Q: What chemical problem does this site on the Planococcaceae DUF4279 domain-containing protein pose?

A: It mixes strands, whose backbone groups can take hydrogen-bond partners, with hydrophobic side chains and a neighbouring helix. A binder has to cover nonpolar surface without leaving buried polar groups unpaired. All structures and outcomes here are computed predictions, untested by experiment.

Q: The target sequence is: MSSCTNIYCSLNFVSNEVVDLKEFRKDFQLYERLTWVKGDLQFPEYETSTRLESRITIRSEISENNDGESIINAFFEDLLQKKERLLQLKEIYSGEIFFEIIINLESDDSPIVRLQSPHLAFLTELDATLDSYVYDYKERA

The starting minibinder, of 67 residues, is: MAEKSITLTPDYRDRTVEISVRDGDSSRTERSPAPNEYNSNILRAIRRALGNSDSLEGVELTIEFRS

How do they meet?

A: Binder V59, L61, I63 and F65 pair their backbones with target S117, L115, V113 and P111. The binder's helix rests I42 and L43 against target L130. This design is the current lead.

Q: Were the binder to carry L61M and S67Y, how would it fare?

A: Likely worse, so neither is kept. Binder L61 lies against target L115 and L120, while S67 grazes the target's D108 to S110 loop. The variant has no reliably modelled position, and the two effects cannot be separated.

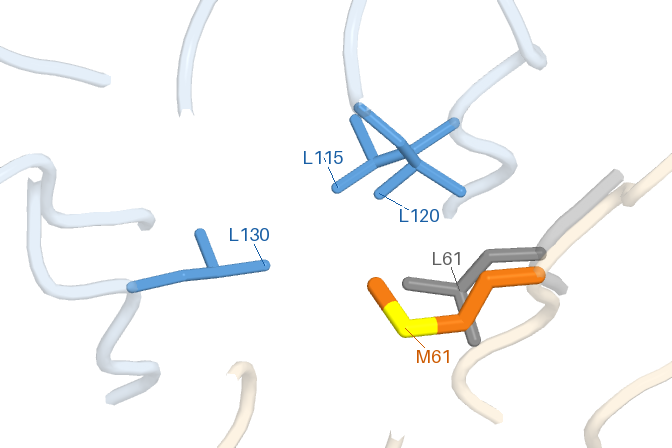
L61M is shown with target L115, L120 and L130, with the old side chain gray, the new one orange and target residues blue. Each close-up shows one of several predicted models, with close polar atoms joined by dashes; the text goes by what most predictions agree on, which may be fewer bonds.

Q: Do R13K and L61Y make the binder stickier?

A: No, it is predicted to be far less sticky, and both are dropped. No convincing complex emerges. Binder R13 has no steady contact to lose, so suspicion falls on tyrosine bringing a polar hydroxyl among the target's leucines.

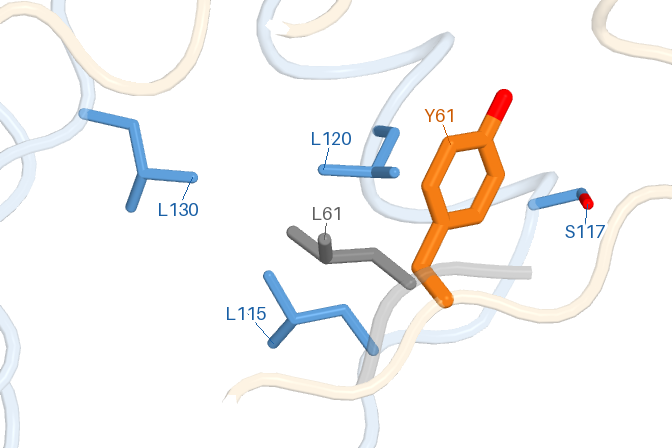
L61Y is shown with target L115, S117, L120 and L130.

Q: Does the L43A, E60L and S67Y variant bind more tightly than the current lead?

A: No, predicted binding is weaker, and the lead stands. Alanine shortens a helix side chain that covers target L130, and leucine cannot make binder E60's hydrogen bond to target Q116. Either loss could matter, as could S67Y, but the new arrangement is uncertain.

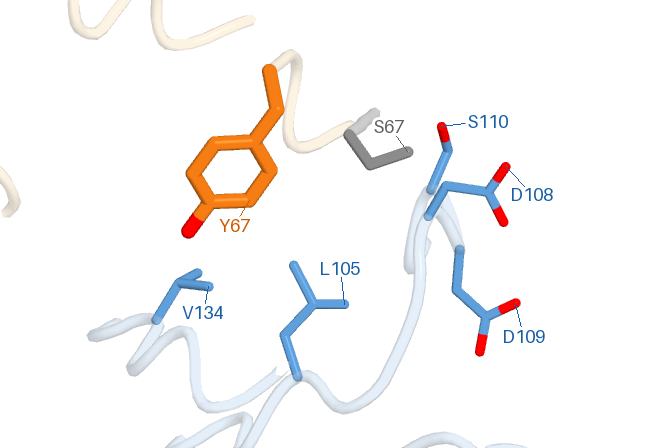
S67Y is shown with target L105, D108, D109, S110 and V134.

Q: Do L56F and L61F sacrifice binding strength?

A: No, predicted strength is preserved, though neither is adopted. Both rings keep the leucines' partners, and binder F56 also reaches target A121. Meanwhile binder L43 leaves target L130, and R47 loses its hydrogen bond to target T124, so gains and losses may cancel.

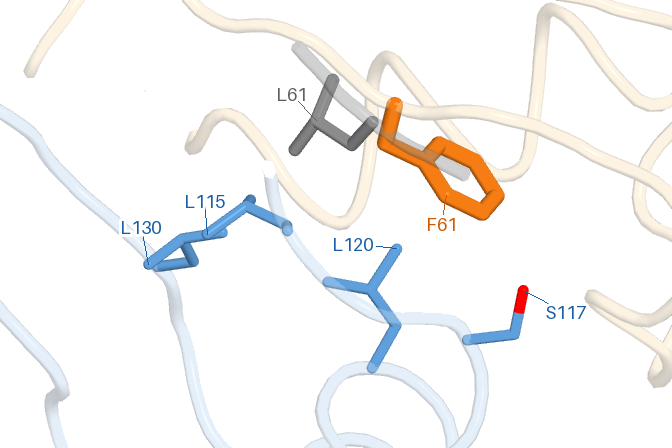
L61F is shown with target L115, S117, L120 and L130.

Q: How would the binder fare with N41D and F65Y?

A: Likely better, and this becomes the current lead. Binder Y65 keeps the ring's packing against target I103, P111, V113, S132 and V134, and adds a hydrogen bond to S132. Binder position 41, formerly just brushing target L130, now pairs backbones with it and bonds to target D131. Either change could be responsible.

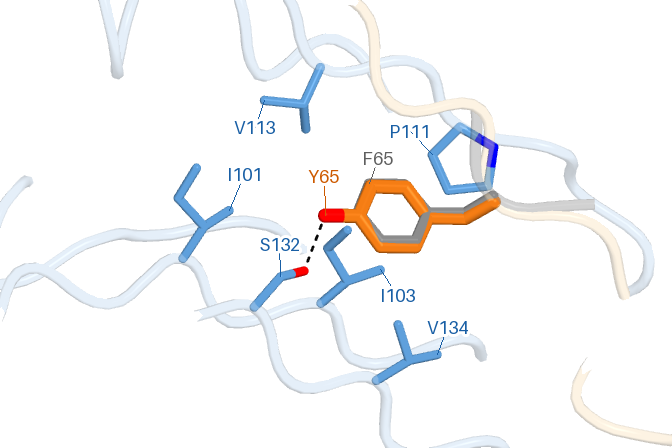
F65Y is shown with target I101, I103, P111, V113, S132 and V134.

Q: Do G58S and Y65M make it stickier?

A: No, far less sticky in the prediction, so both are discarded. The binder cannot be placed with confidence. Methionine lacks the ring and hydroxyl of binder Y65, and serine may disturb the loop where G58 makes a backbone hydrogen bond to target S117.

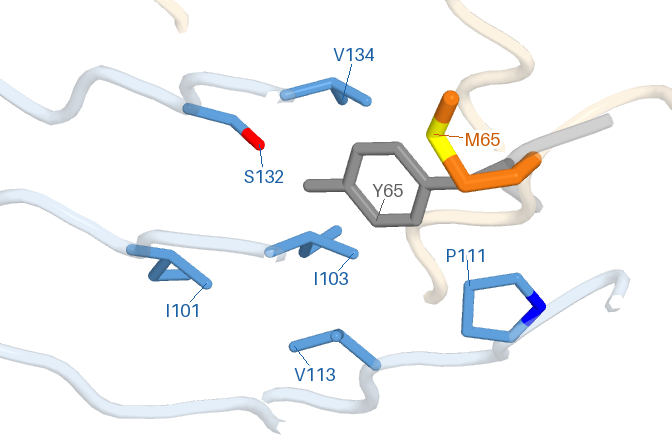
Y65M is shown with target I101, I103, P111, V113, S132 and V134.

Q: Does the G58Q, I63F and S67K variant bind more tightly?

A: No, computed binding is far weaker, and the lead stays. The binder loses its loop glycine, gains bulk where I63 pairs with target V113, and adds a charge at its tip. Without a dependable structure, the cause remains open.

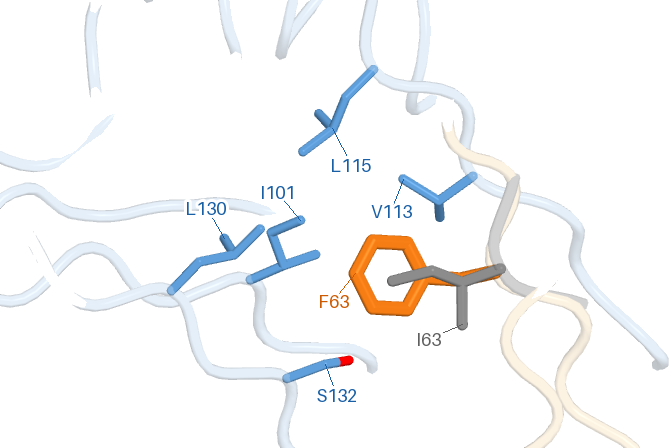
I63F is shown with target I101, V113, L115, L130 and S132.

Q: Do Y12F and S40M cost binding strength?

A: No, strength is expected to hold, and the lead is unchanged. The binder's loop ring at 12 meets target V134 with or without its hydroxyl. Binder M40 gives up serine's hydrogen bond to target D131, which suggests that bond is dispensable.

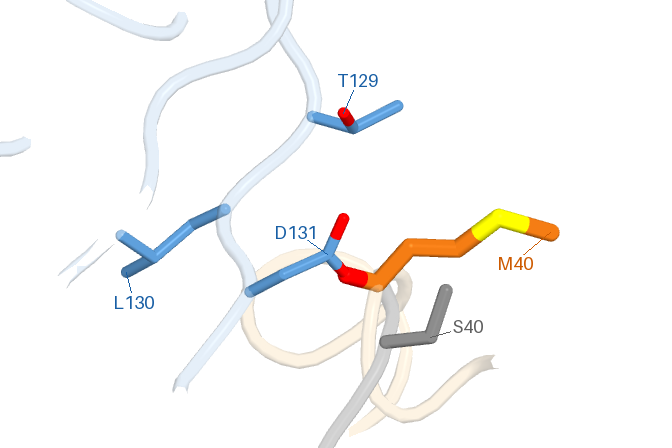
S40M is shown with target T129, L130 and D131.

Q: Were it to carry S20A and S40M, how would it compare?

A: Likely on par, so neither is retained. Binder position 20 makes no lasting contact either way. M40 again loses the bond to target D131, while binder D41 gains contacts with target T129 and L130, for no evident net benefit.

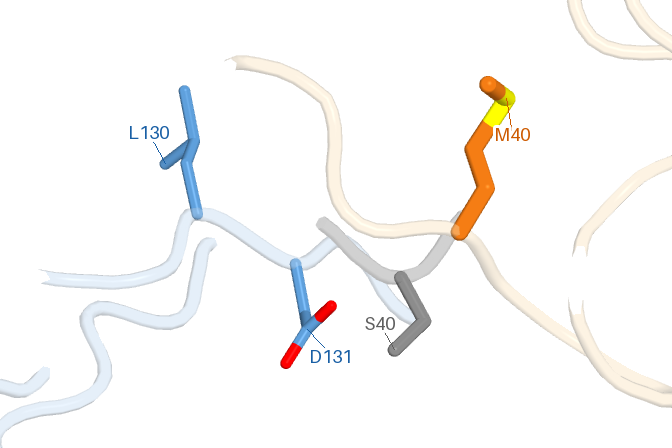
S40M is shown with target L130 and D131.

Q: Do L61I and Y65W make the binder stickier?

A: No, it is modelled as far less sticky, and both are rejected. No trustworthy placement appears. Tryptophan may be too large for binder Y65's niche and lacks its hydroxyl for target S132, although the branched isoleucine at 61 could contribute.

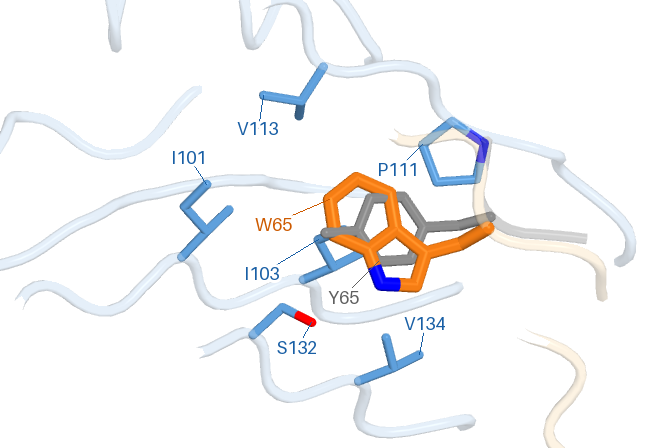
Y65W is shown with target I101, I103, P111, V113, S132 and V134.

Q: Does the Y12F, N39I and I46V variant bind more tightly?

A: Yes, it is predicted to, and all three carry forward. Binder F12 still meets target V134, I39 keeps the backbone pairing with target S132, and V46 loses a faint touch on target L120. Binder E37 newly pairs with target V134. Isoleucine's preference for strands may steady this stretch, but the trial isolates no single change.

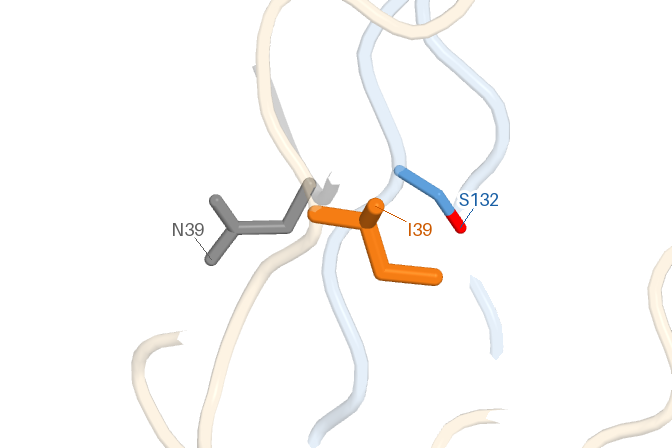
N39I is shown with target S132.

Q: Do S40M and N52G sacrifice strength?

A: No, computed strength is preserved, and the lead stands. Serine and methionine at binder position 40 both only skim target L130 and D131, and loop position 52 has no stable contact before or after.

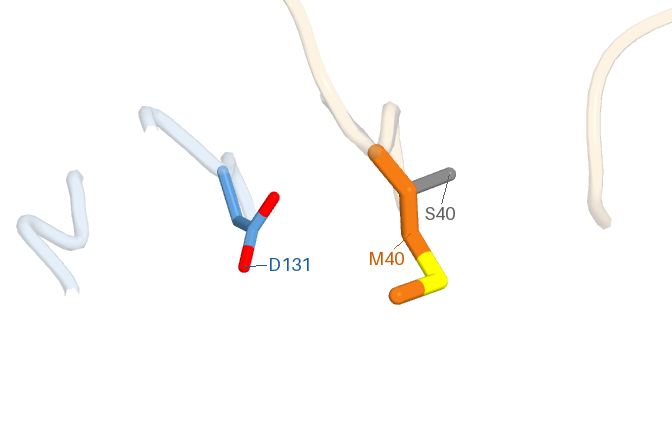
S40M is shown with target D131.

Q: How would a binder with L61I and E64L fare?

A: Likely level with the current lead, which stays. Binder I61 keeps its backbone bond to target L115 and its contact with L120, but stops packing against L115. Binder L64 lies on target I112 as glutamate does, so the added hydrophobicity brings no obvious gain.

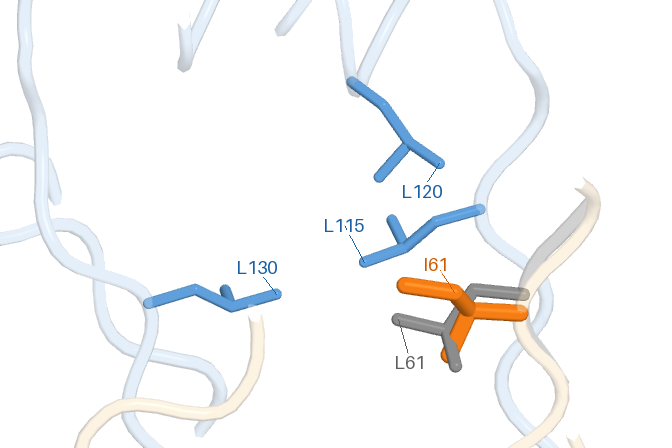
L61I is shown with target L115, L120 and L130.

Q: Do E57V and G58T make it stickier?

A: No, it is expected to be far less sticky, and neither is kept. The backbone hydrogen bond to target S117 shifts from binder position 58 to 57. That hardly explains so large a drop; perhaps the loop needs a conformation that glycine adopts more easily than branched residues do.

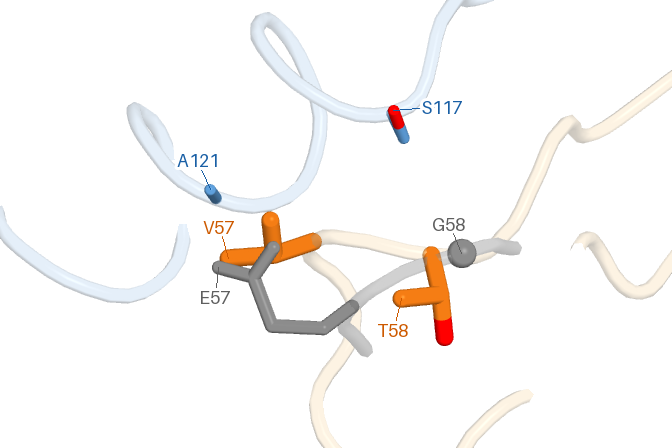
E57V and G58T are shown with target S117 and A121.

Q: Does the I42F and L43F variant bind more tightly?

A: No, modelled binding is weaker, so the lead remains. Binder F42 stays on target L130, but F43 leaves it for target L120 and T124, still touching L123. Hydrogen bonds from binder E37 to target V134 and binder R47 to target T124 disappear, suggesting that the rings push the binder out of position.

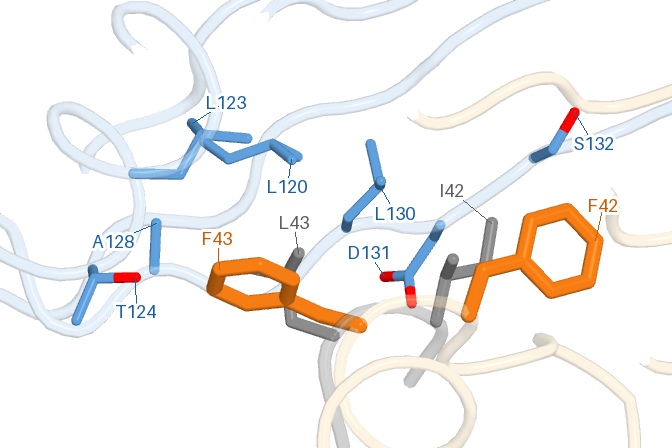
I42F and L43F are shown with target L120, L123, T124, L130 and S132.

Q: Do A34N and S40M give up binding strength?

A: No, predicted strength improves, making this the current lead. Binder position 40 goes from a glancing contact to backbone pairing with target S132, although binder D41 now sits near the like charge of target D131. Binder N34 has no steady contact, yet S40M gives no gain in its earlier combinations, so methionine alone cannot take the credit.

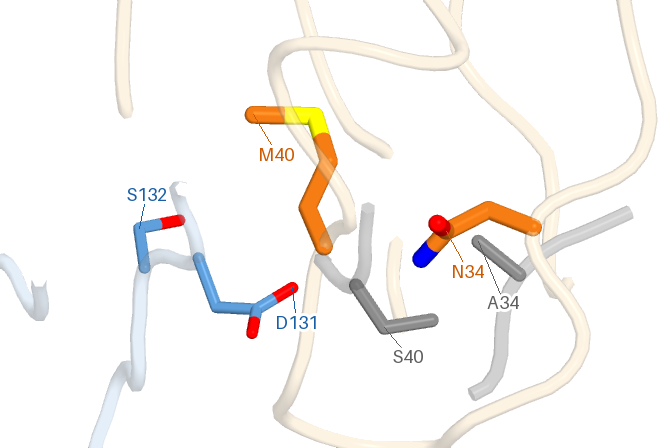
S40M and A34N are shown with target D131 and S132.

Q: Were the binder to carry D41E and E57R, how would it do?

A: Likely about the same, and neither is adopted. Binder E41 still puts negative charge beside target D131, and position 57 only brushes target S117 with either charge. Binder L43 gains contact with target T129, while E60 loses its bond to target Q116.

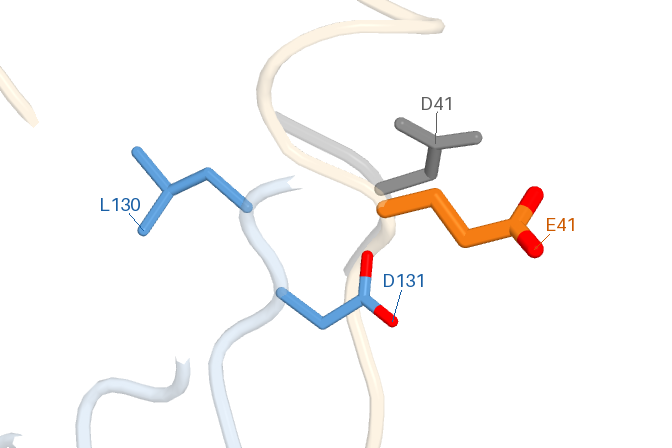
D41E is shown with target L130 and D131.

Q: Do R13K, Y38R and I39Q make it stickier?

A: No, about equally sticky by prediction, so the lead holds. Binder R38 keeps the backbone pairing with target V134 and contact with Y135, but loses Y133. Binder Q39 adds a hydrogen bond to target D131, perhaps compensating. Binder K13 stays uninvolved, and E60's bond to target Q116 is lost.

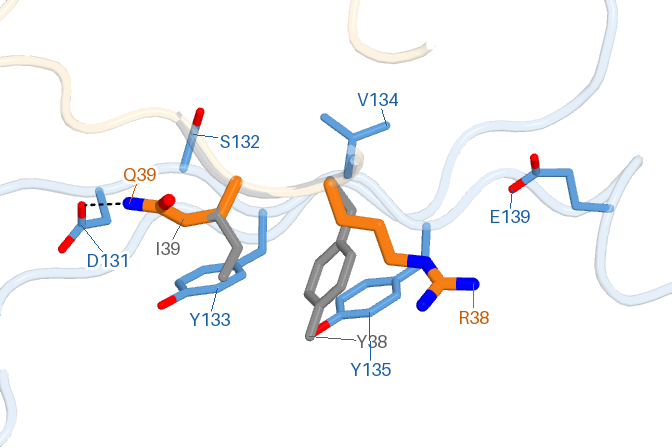
Y38R and I39Q are shown with target D131, Y133, V134 and Y135.

Q: Does the I42N, R47N and L61I variant bind more tightly?

A: No, predicted binding is far weaker, and none is kept. The complex is too uncertain to read. L61I is tolerated in an earlier trial and binder R47 scarcely reaches target T124, so the likeliest cause is polar asparagine replacing binder I42 against target L130.

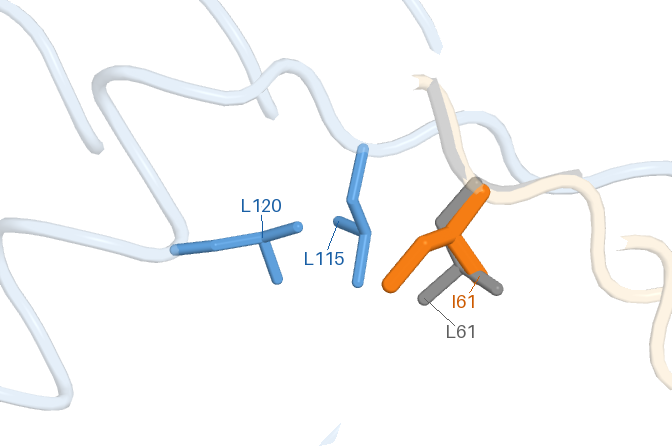
L61I is shown with target L115 and L120.

Q: Which design comes out best overall?

A: The one carrying Y12F, A34N, N39I, S40M, N41D, I46V and F65Y. It is predicted to bind far better than the start, with a confidently modelled interface.

Its sequence is: MAEKSITLTPDFRDRTVEISVRDGDSSRTERSPNPNEYIMDILRAVRRALGNSDSLEGVELTIEYRS

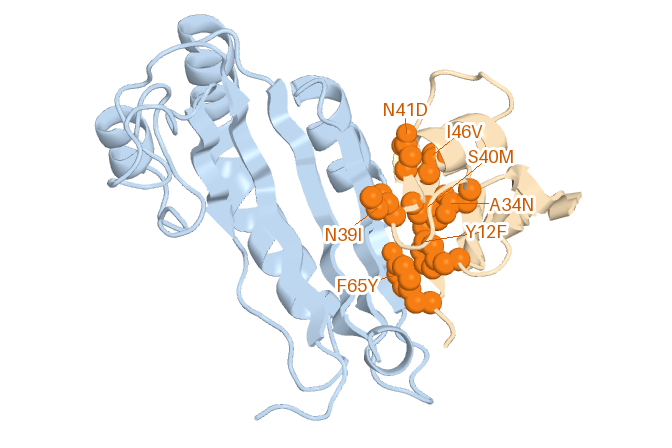
The final complex is shown with the target pale blue, the binder pale orange and side chains that differ from the start as orange spheres.

Q: What does this target want from a binder?

A: The predictions favor backbone pairing along two stretches. Binder V59, L61, I63 and Y65 follow the target from S117 to P111, while binder Y38, M40 and I42 pair with target V134, S132 and L130.

For side chains, they favor tyrosine at binder position 65, combining hydrophobic packing with a hydrogen bond to target S132. They also favor medium-sized aliphatic residues at 42 and 43 against target L130, glycine at 58, and a hydrophobic residue at 61 near target L115 and L120, where leucine, isoleucine and phenylalanine can each serve. Binder positions 38 and 39 accept polar replacements, and 12 needs no hydroxyl.

They disfavor designs with methionine or tryptophan at 65, tyrosine at 61, a replaced G58, asparagine at 42, or rings at both 42 and 43. Every trial combines changes, so these preferences for individual positions remain inferences.